The target is a peptidase inhibitor family I36 protein from the Bacillus cereus group.

Target sequence: MFYYEGINDYNNFIMRYGVNTFHEHSNGQGSYFTMSSGDSTNYVGDVWNDRVSSVTIAPRTLIILFSDRNFYGETHRVVNYGNSSKFYTLPRDWSDRTTSIETYNLA

Starting nanobody, numbered sequentially along the chain: EVQLVESGGRLVRTGGSLRLSCAASGFTFSSYDMGWFRQAPGKEREVVAAITRNSIIEWHADFVKGRFTISRDNAKNTVYLQMNSLKPEDTAVYYCAALGGFFEVREEKYDYWGQGTQVTVSS

Folding the sequences together gives this model.
Amino acid sequence: MFYYEGINDYNNFIMRYGVNTFHEHSNGQGSYFTMSSGDSTNYVGDVWNDRVSSVTIAPRTLIILFSDRNFYGETHRVVNYGNSSKFYTLPRDWSDRTTSIETYNLA
Amino acid sequence: EVQLVESGGRLVRTGGSLRLSCAASGFTFSSYDMGWFRQAPGKEREVVAAITRNSIIEWHADFVKGRFTISRDNAKNTVYLQMNSLKPEDTAVYYCAALGGFFEVREEKYDYWGQGTQVTVSS
């Protein structure tokens, strides 16, 4: 699976294009949250503030990580021009700094 | 009067699947983030997954390892937990909970709680 579906509706296919996964640890382990490409969040929440260490980035997606809320502060860009998901460990100076996130489809 | 009513818990075999549902009433569901928690016998209650009111963020605990997916349908005032590849250690009472404040996964921040539904995974 793929993604999300109901019990007797297991075969209901919901296309989850451009789903990006944000991981707690630099090796893609730990707790995680997802965001669809094209979505943004002005704050990742108190638990997740400064806790993102690696990302599995969806095909044809740009992710911009911000060090402050509401898309302020320093930025770090992660891009995937390819057609399959790509795992990326944040550089040490960006591990545990992310506070807000924008994502964009690279169509 | 606020109510959260979980359903779907039952006995399943290792490797099986279940979908839990939580029907909400008595508050504006679309204004609340939702979470699933579980408590196994003799253990503290722990967060399983959480989802923002606009469904933009779906959070899952480490032990989920991609096996569970939280979702919500604001038109039906319902939050779901799709559970696949179940293991005996997933045996627990599963609770849904609602949060009106900022998105959070710590149980003490949640405002409303359901009664729980029992999931039992046999070897």

Every structure and binding outcome here is predicted, not measured.

Trial 1. Does I56H compromise recognition of the target?

Result: Yes, predicted recognition is poorer than for the template, the best design so far and at present the starting nanobody. The binder's Ile56, in CDR2, rests against target Met35 and Asp39. With a polar histidine ring there, no reliable binding pose emerges.

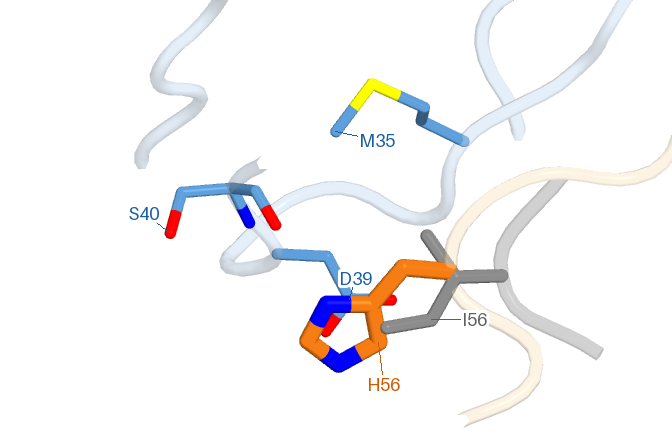
I56H, with the old side chain in gray, the new one in orange, and target Met35, Asp39 and Ser40 in blue. These views use one predicted model apiece and draw its polar contacts as dashes; the description keeps to bonds found in a majority of the models.

Trial 2. Which binds more tightly, the I57L variant or the template?

Result: The template is predicted to. Its Ile57, also in CDR2, lies against target Phe33 and Thr41, whereas the variant cannot be placed with confidence. Leucine is just as large and similarly hydrophobic, so the position of the branch probably matters.

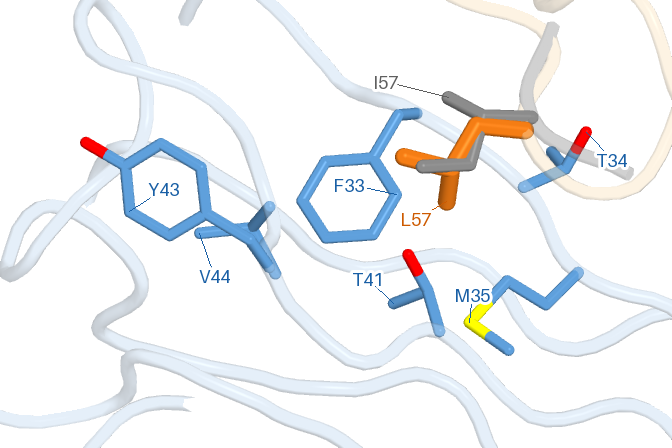
I57L among target Phe33, Thr41 and Val44.

Trial 3. Does the E58D+E104D variant lose affinity?

Result: Yes, predicted affinity falls. In the template, Glu58 forms a salt bridge with target Arg16 and a backbone hydrogen bond with target Thr34, while Glu104 in CDR3 sits near the like charge of target Asp46. Shortening both acids leaves the pose uncertain, and neither swap can be blamed alone.

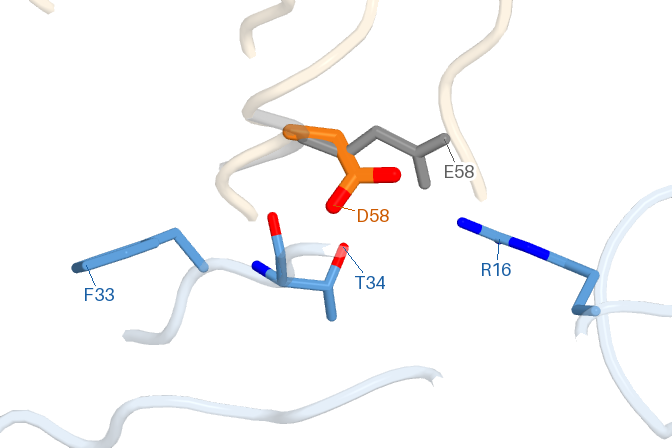
E58D laid onto the template's pose, beside target Arg16, Phe33 and Thr34.

Trial 4. Would I56R help or hurt the interaction?

Result: Hurt, by prediction. A long, charged chain replaces the compact isoleucine beside target Met35 and Asp39. Arginine could in principle pair with that aspartate, but no dependable complex appears.

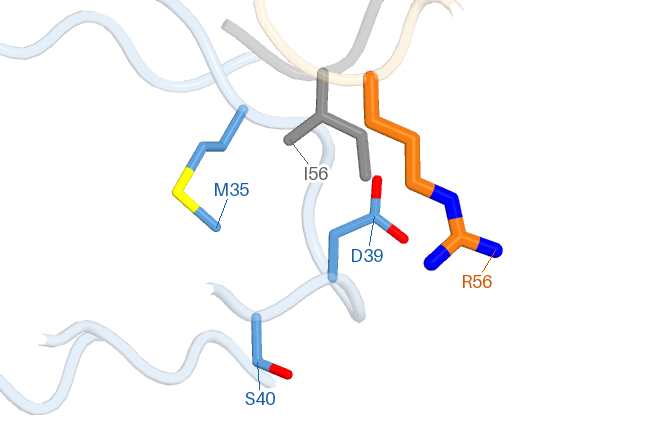
I56R beside target Met35, Asp39 and Ser40.

Trial 5. Does F103R make this a weaker binder?

Result: Yes, it is expected to be weaker. The binder's Phe103, in CDR3, only grazes target Asp46, yet the arginine variant has no convincing pose. So light a contact does not explain the loss.

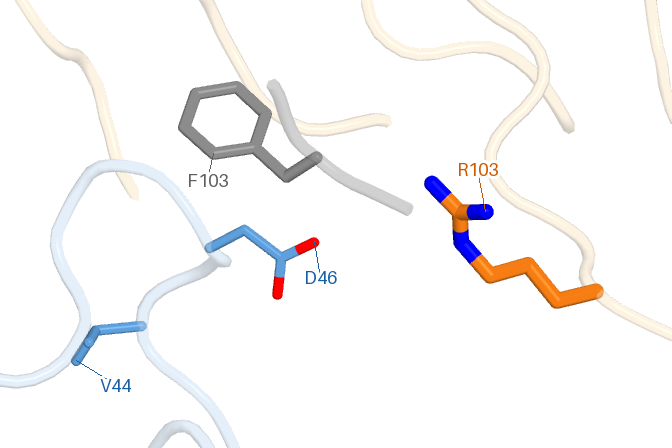
F103R laid onto the template's pose, near target Val44 and Asp46.

Trial 6. Will I56M let the binder engage the target more strongly?

Result: No, modelled engagement is weaker. Methionine keeps the position facing target Met35 and Asp39 hydrophobic, but the pose becomes unreliable. A flexible, unbranched chain seems a poor substitute for the stiffer isoleucine.

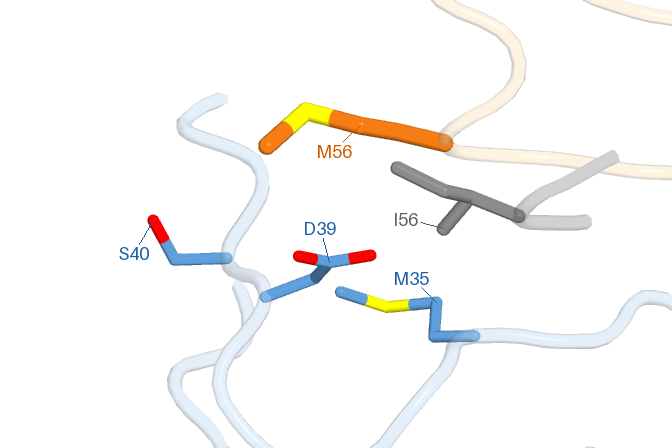
I56M next to target Met35, Asp39 and Ser40.

Trial 7. Does I56F compromise recognition of the target?

Result: Yes, computed recognition suffers. Isoleucine's fit against target Met35 and Asp39 gives way to an uncertain placement. The aromatic ring is nonpolar, but may be too broad for this spot.

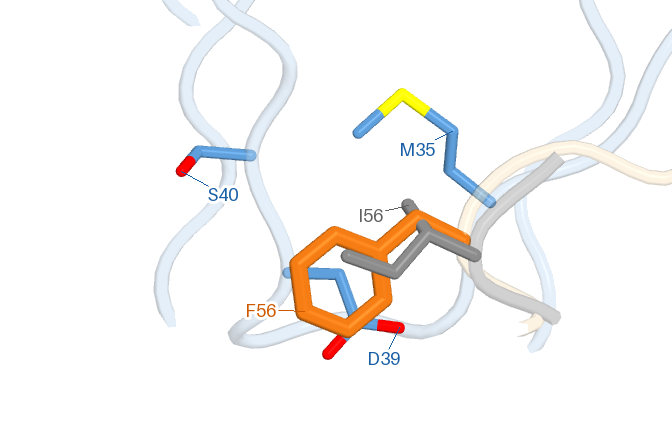
I56F facing target Met35, Asp39 and Ser40.

Trial 8. Compare the I56T variant with the template: which binds more tightly?

Result: The template does, in the prediction. Threonine branches at the beta carbon as isoleucine does, but the variant yields no trustworthy pose. Being smaller and carrying a hydroxyl, threonine probably offers too little nonpolar surface to target Met35.

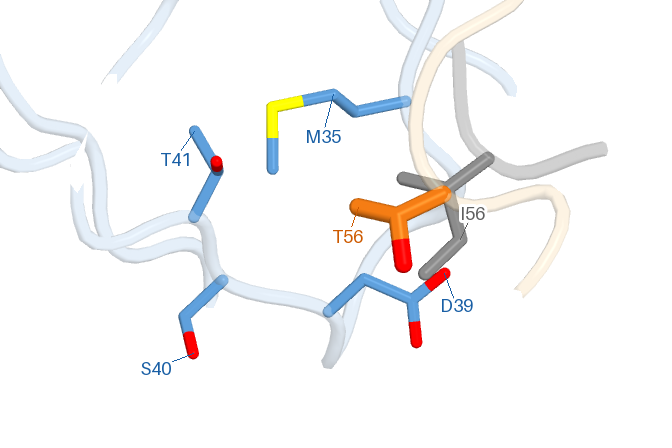
I56T near target Met35, Asp39, Ser40 and Thr41.

Trial 9. Does the F103Y variant lose affinity?

Result: No, predicted affinity is about the same. Where the binder's Phe103 brushes target Asp46, tyrosine also brushes Val44, Gly45 and Trp48, and the pose shifts. All these contacts are faint, and the template keeps phenylalanine.

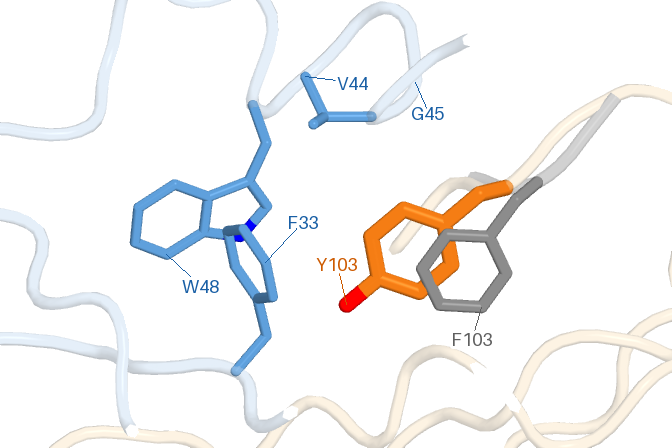
F103Y with target Phe33, Val44, Gly45 and Trp48.

Trial 10. Would E58K help or hurt the interaction?

Result: It is predicted to help, and Lys58 enters the template. The charge reversal removes the salt bridge to target Arg16 and keeps the backbone hydrogen bond to target Thr34. These contacts do not account for the gain, though a positive charge may better suit a target that is acidic overall.

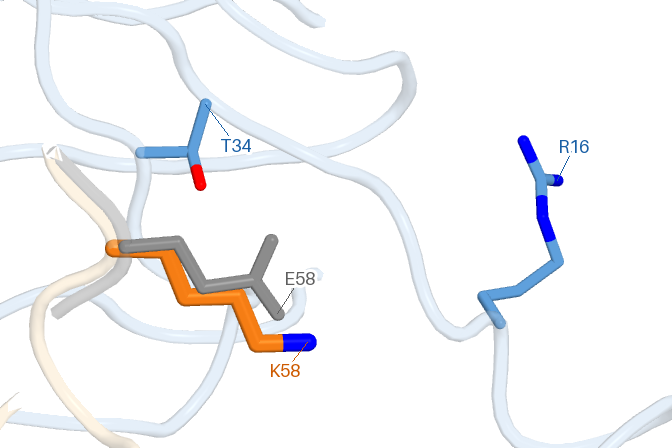
E58K beside target Arg16 and Thr34.

Trial 11. Does F103M+E104V make this a weaker binder?

Result: Yes, modelled binding is weaker. The light contacts of binder position 103 move from target Val44 and Asp46 to Gly45 and Asp46. The binder's Val104 settles against target Val47, which glutamate only skims, and its Phe102 gains contact with target Tyr43. The added packing leaves the decline unexplained, and the two swaps cannot be separated.

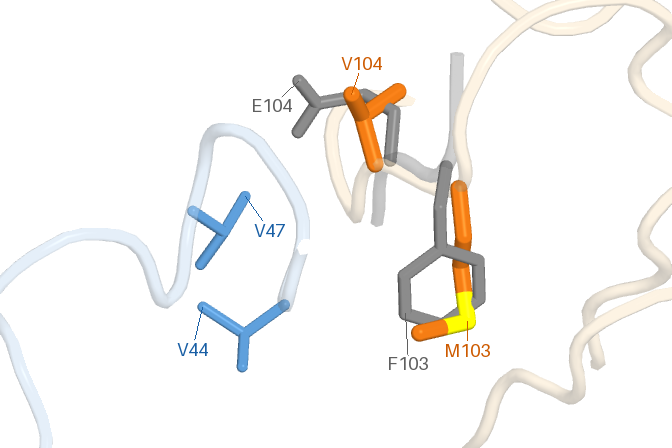
F103M+E104V near target Val44 and Val47.

Trial 12. Will W59L+F103L let the binder engage the target more strongly?

Result: No, predicted engagement is far weaker. The binder's Trp59, in CDR2, lies across target Ser31, Phe33 and Trp48, while its Phe103 just reaches target Val44 and Asp46. With two leucines, no reliable pose remains. Losing the broad indole is a plausible cause, but the other swap may contribute.

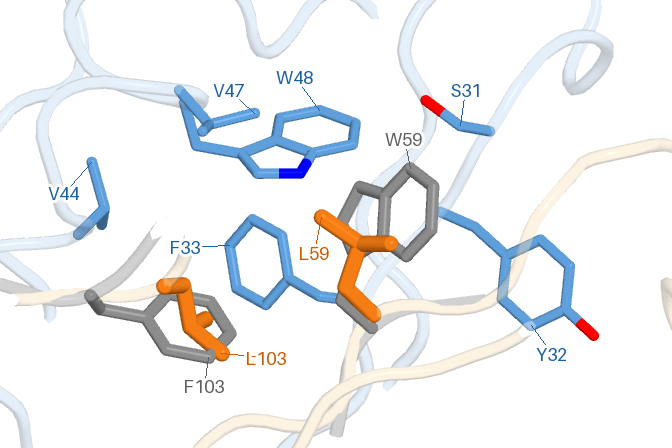
W59L+F103L laid onto the template's pose, with target Ser31, Phe33, Val44 and Trp48.

Trial 13. Does I56V+E104S compromise recognition of the target?

Result: No, predicted recognition improves, and both swaps join the template. The binder's Val56, nonpolar and beta-branched like isoleucine, keeps the packing against target Met35 and Asp39. Its Ser104 gives up glutamate's faint touch on target Val47 and finds no steady partner. Removing a negative charge near target Asp46 may help, but neither swap is tested alone.

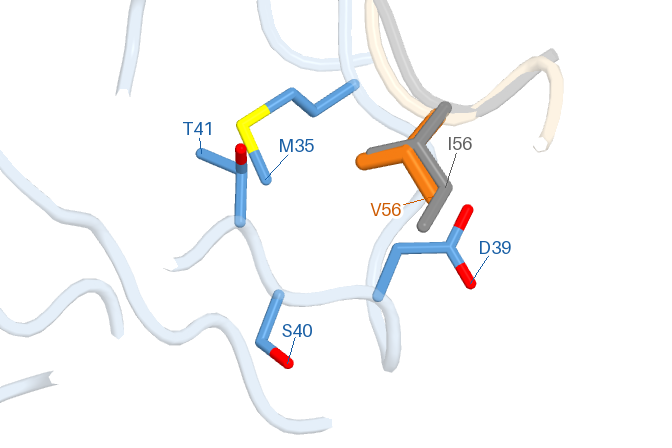
I56V beside target Met35, Asp39, Ser40 and Thr41.

Trial 14. Which binds more tightly, the K58E variant or the template?

Result: The template, by a wide computed margin. Either residue makes the backbone hydrogen bond to target Thr34, and the returning glutamate shows no salt bridge to target Arg16 this time. The unchanged contact cannot explain the gap, but together with trial 10 the result suggests that side-chain charge matters here.

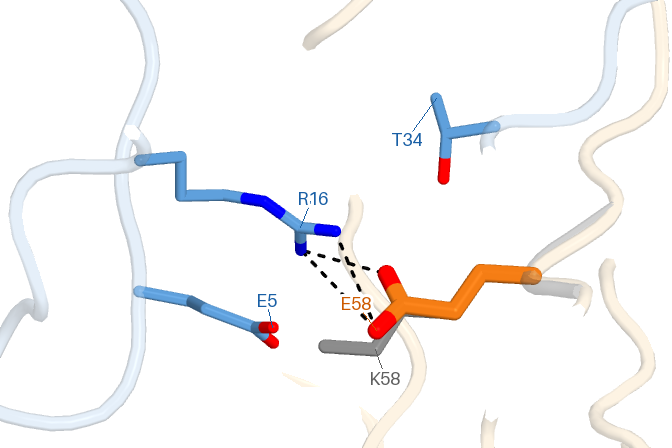
K58E with the template laid onto the variant's pose, near target Glu5, Arg16 and Thr34.

Trial 15. Does the I57S variant lose affinity?

Result: Yes, predicted affinity drops steeply. Small, polar serine replaces the isoleucine lying against target Phe33 and Thr41, and the binder can no longer be placed reliably. Since leucine also fares poorly, this site appears to need both hydrophobic bulk and a particular shape.

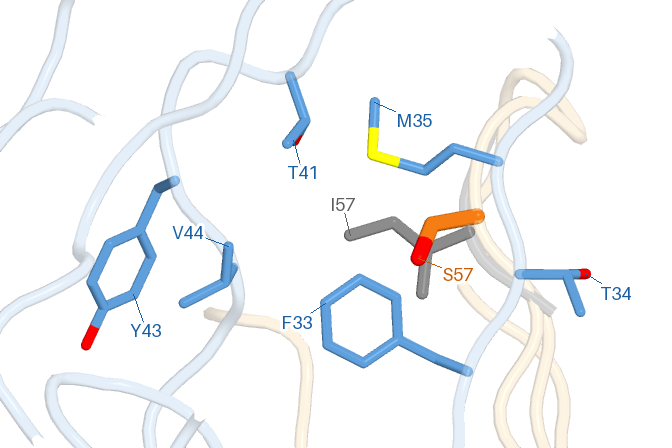
I57S laid onto the template's pose, among target Phe33, Thr41 and Val44.

Trial 16. Would F102D help or hurt the interaction?

Result: Help, according to the prediction, and Asp102 is carried forward. This CDR3 position stays in contact with target Tyr43, as it is with phenylalanine, and adds a salt bridge to target Arg69. The new charge pair is the likely source of the gain.

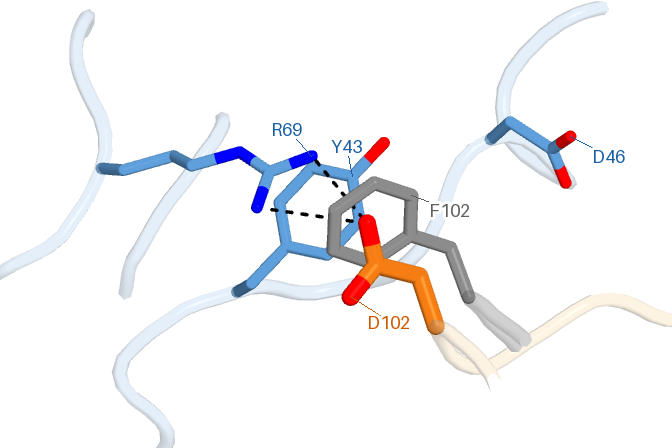
F102D with target Tyr43, Asp46 and Arg69.

Trial 17. Does V56W+D102N make this a weaker binder?

Result: Yes, it is expected to be much weaker, and no credible pose is found. Tryptophan may crowd the spot where valine meets target Met35 and Asp39, while asparagine lacks the charge that pairs with target Arg69. Either swap or both could be responsible.

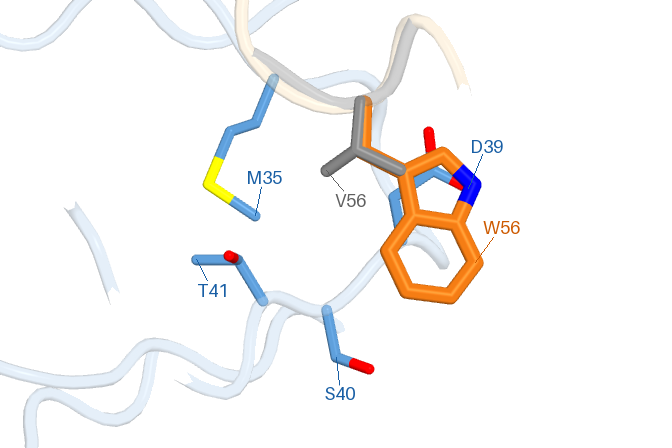
V56W laid onto the template's pose, beside target Met35, Asp39, Ser40 and Thr41.

Trial 18. Will F103D let the binder engage the target more strongly?

Result: No, modelled engagement is far weaker. In the current template, Phe103 rests on target Gly45 and shares a backbone hydrogen bond with target Asp46. Aspartate keeps only the Gly45 contact. The binder also loses the salt bridge from Asp102 to target Arg69 and a hydrogen bond that Ser104 now makes to target Asp46. Repulsion from Asp46, or the missing ring, may unsettle the loop.

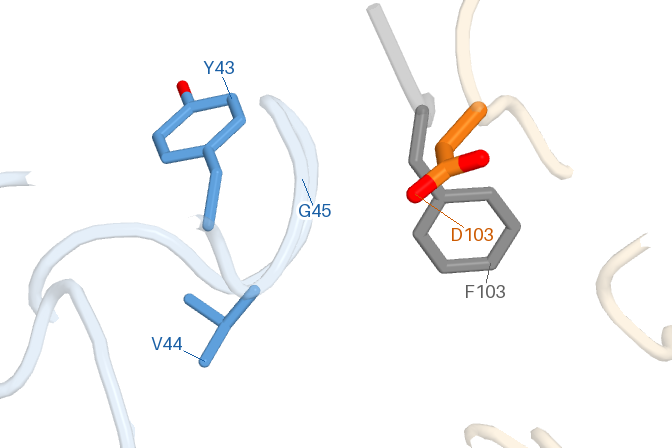
F103D near target Tyr43, Val44 and Gly45.

The best design of the series carries I56V+E58K+F102D+E104S and is predicted to bind far better than the starting nanobody, with a confidently modelled interface.

Its sequence: EVQLVESGGRLVRTGGSLRLSCAASGFTFSSYDMGWFRQAPGKEREVVAAITRNSVIKWHADFVKGRFTISRDNAKNTVYLQMNSLKPEDTAVYYCAALGGDFSVREEKYDYWGQGTQVTVSS

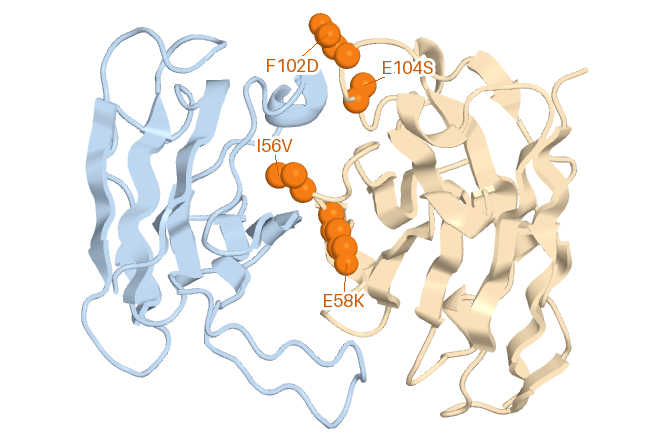
The whole final complex, with the target in pale blue, the binder in pale orange and the side chains that differ from the start as orange spheres.

The predictions favor a binder that combines backbone hydrogen bonds with closely fitted packing along the target's strand from Tyr32 to Met35. Binder Lys58 bonds to target Thr34, and framework His60 and Gly66 to target Tyr32. Binder position 56 does best with a compact, nonpolar, beta-branched residue, valine or isoleucine. Position 57 favors isoleucine against target Phe33, Thr41 and Val44, and position 58 favors lysine over glutamate. Trp59 is probably worth keeping against target Ser31, Phe33 and Trp48, though it is only replaced alongside another swap.

In CDR3, the predictions favor aspartate at 102 to pair with target Arg69, and an aromatic ring at 103. In the best design, Val105 meets target Val47, while neutral Ser104 and positive Arg106 give target Asp46 a hydrogen bond and a salt bridge. The choices to avoid are bulky, flexible or polar residues at binder position 56, leucine or serine at 57, an acid at 58, and arginine or aspartate at 103.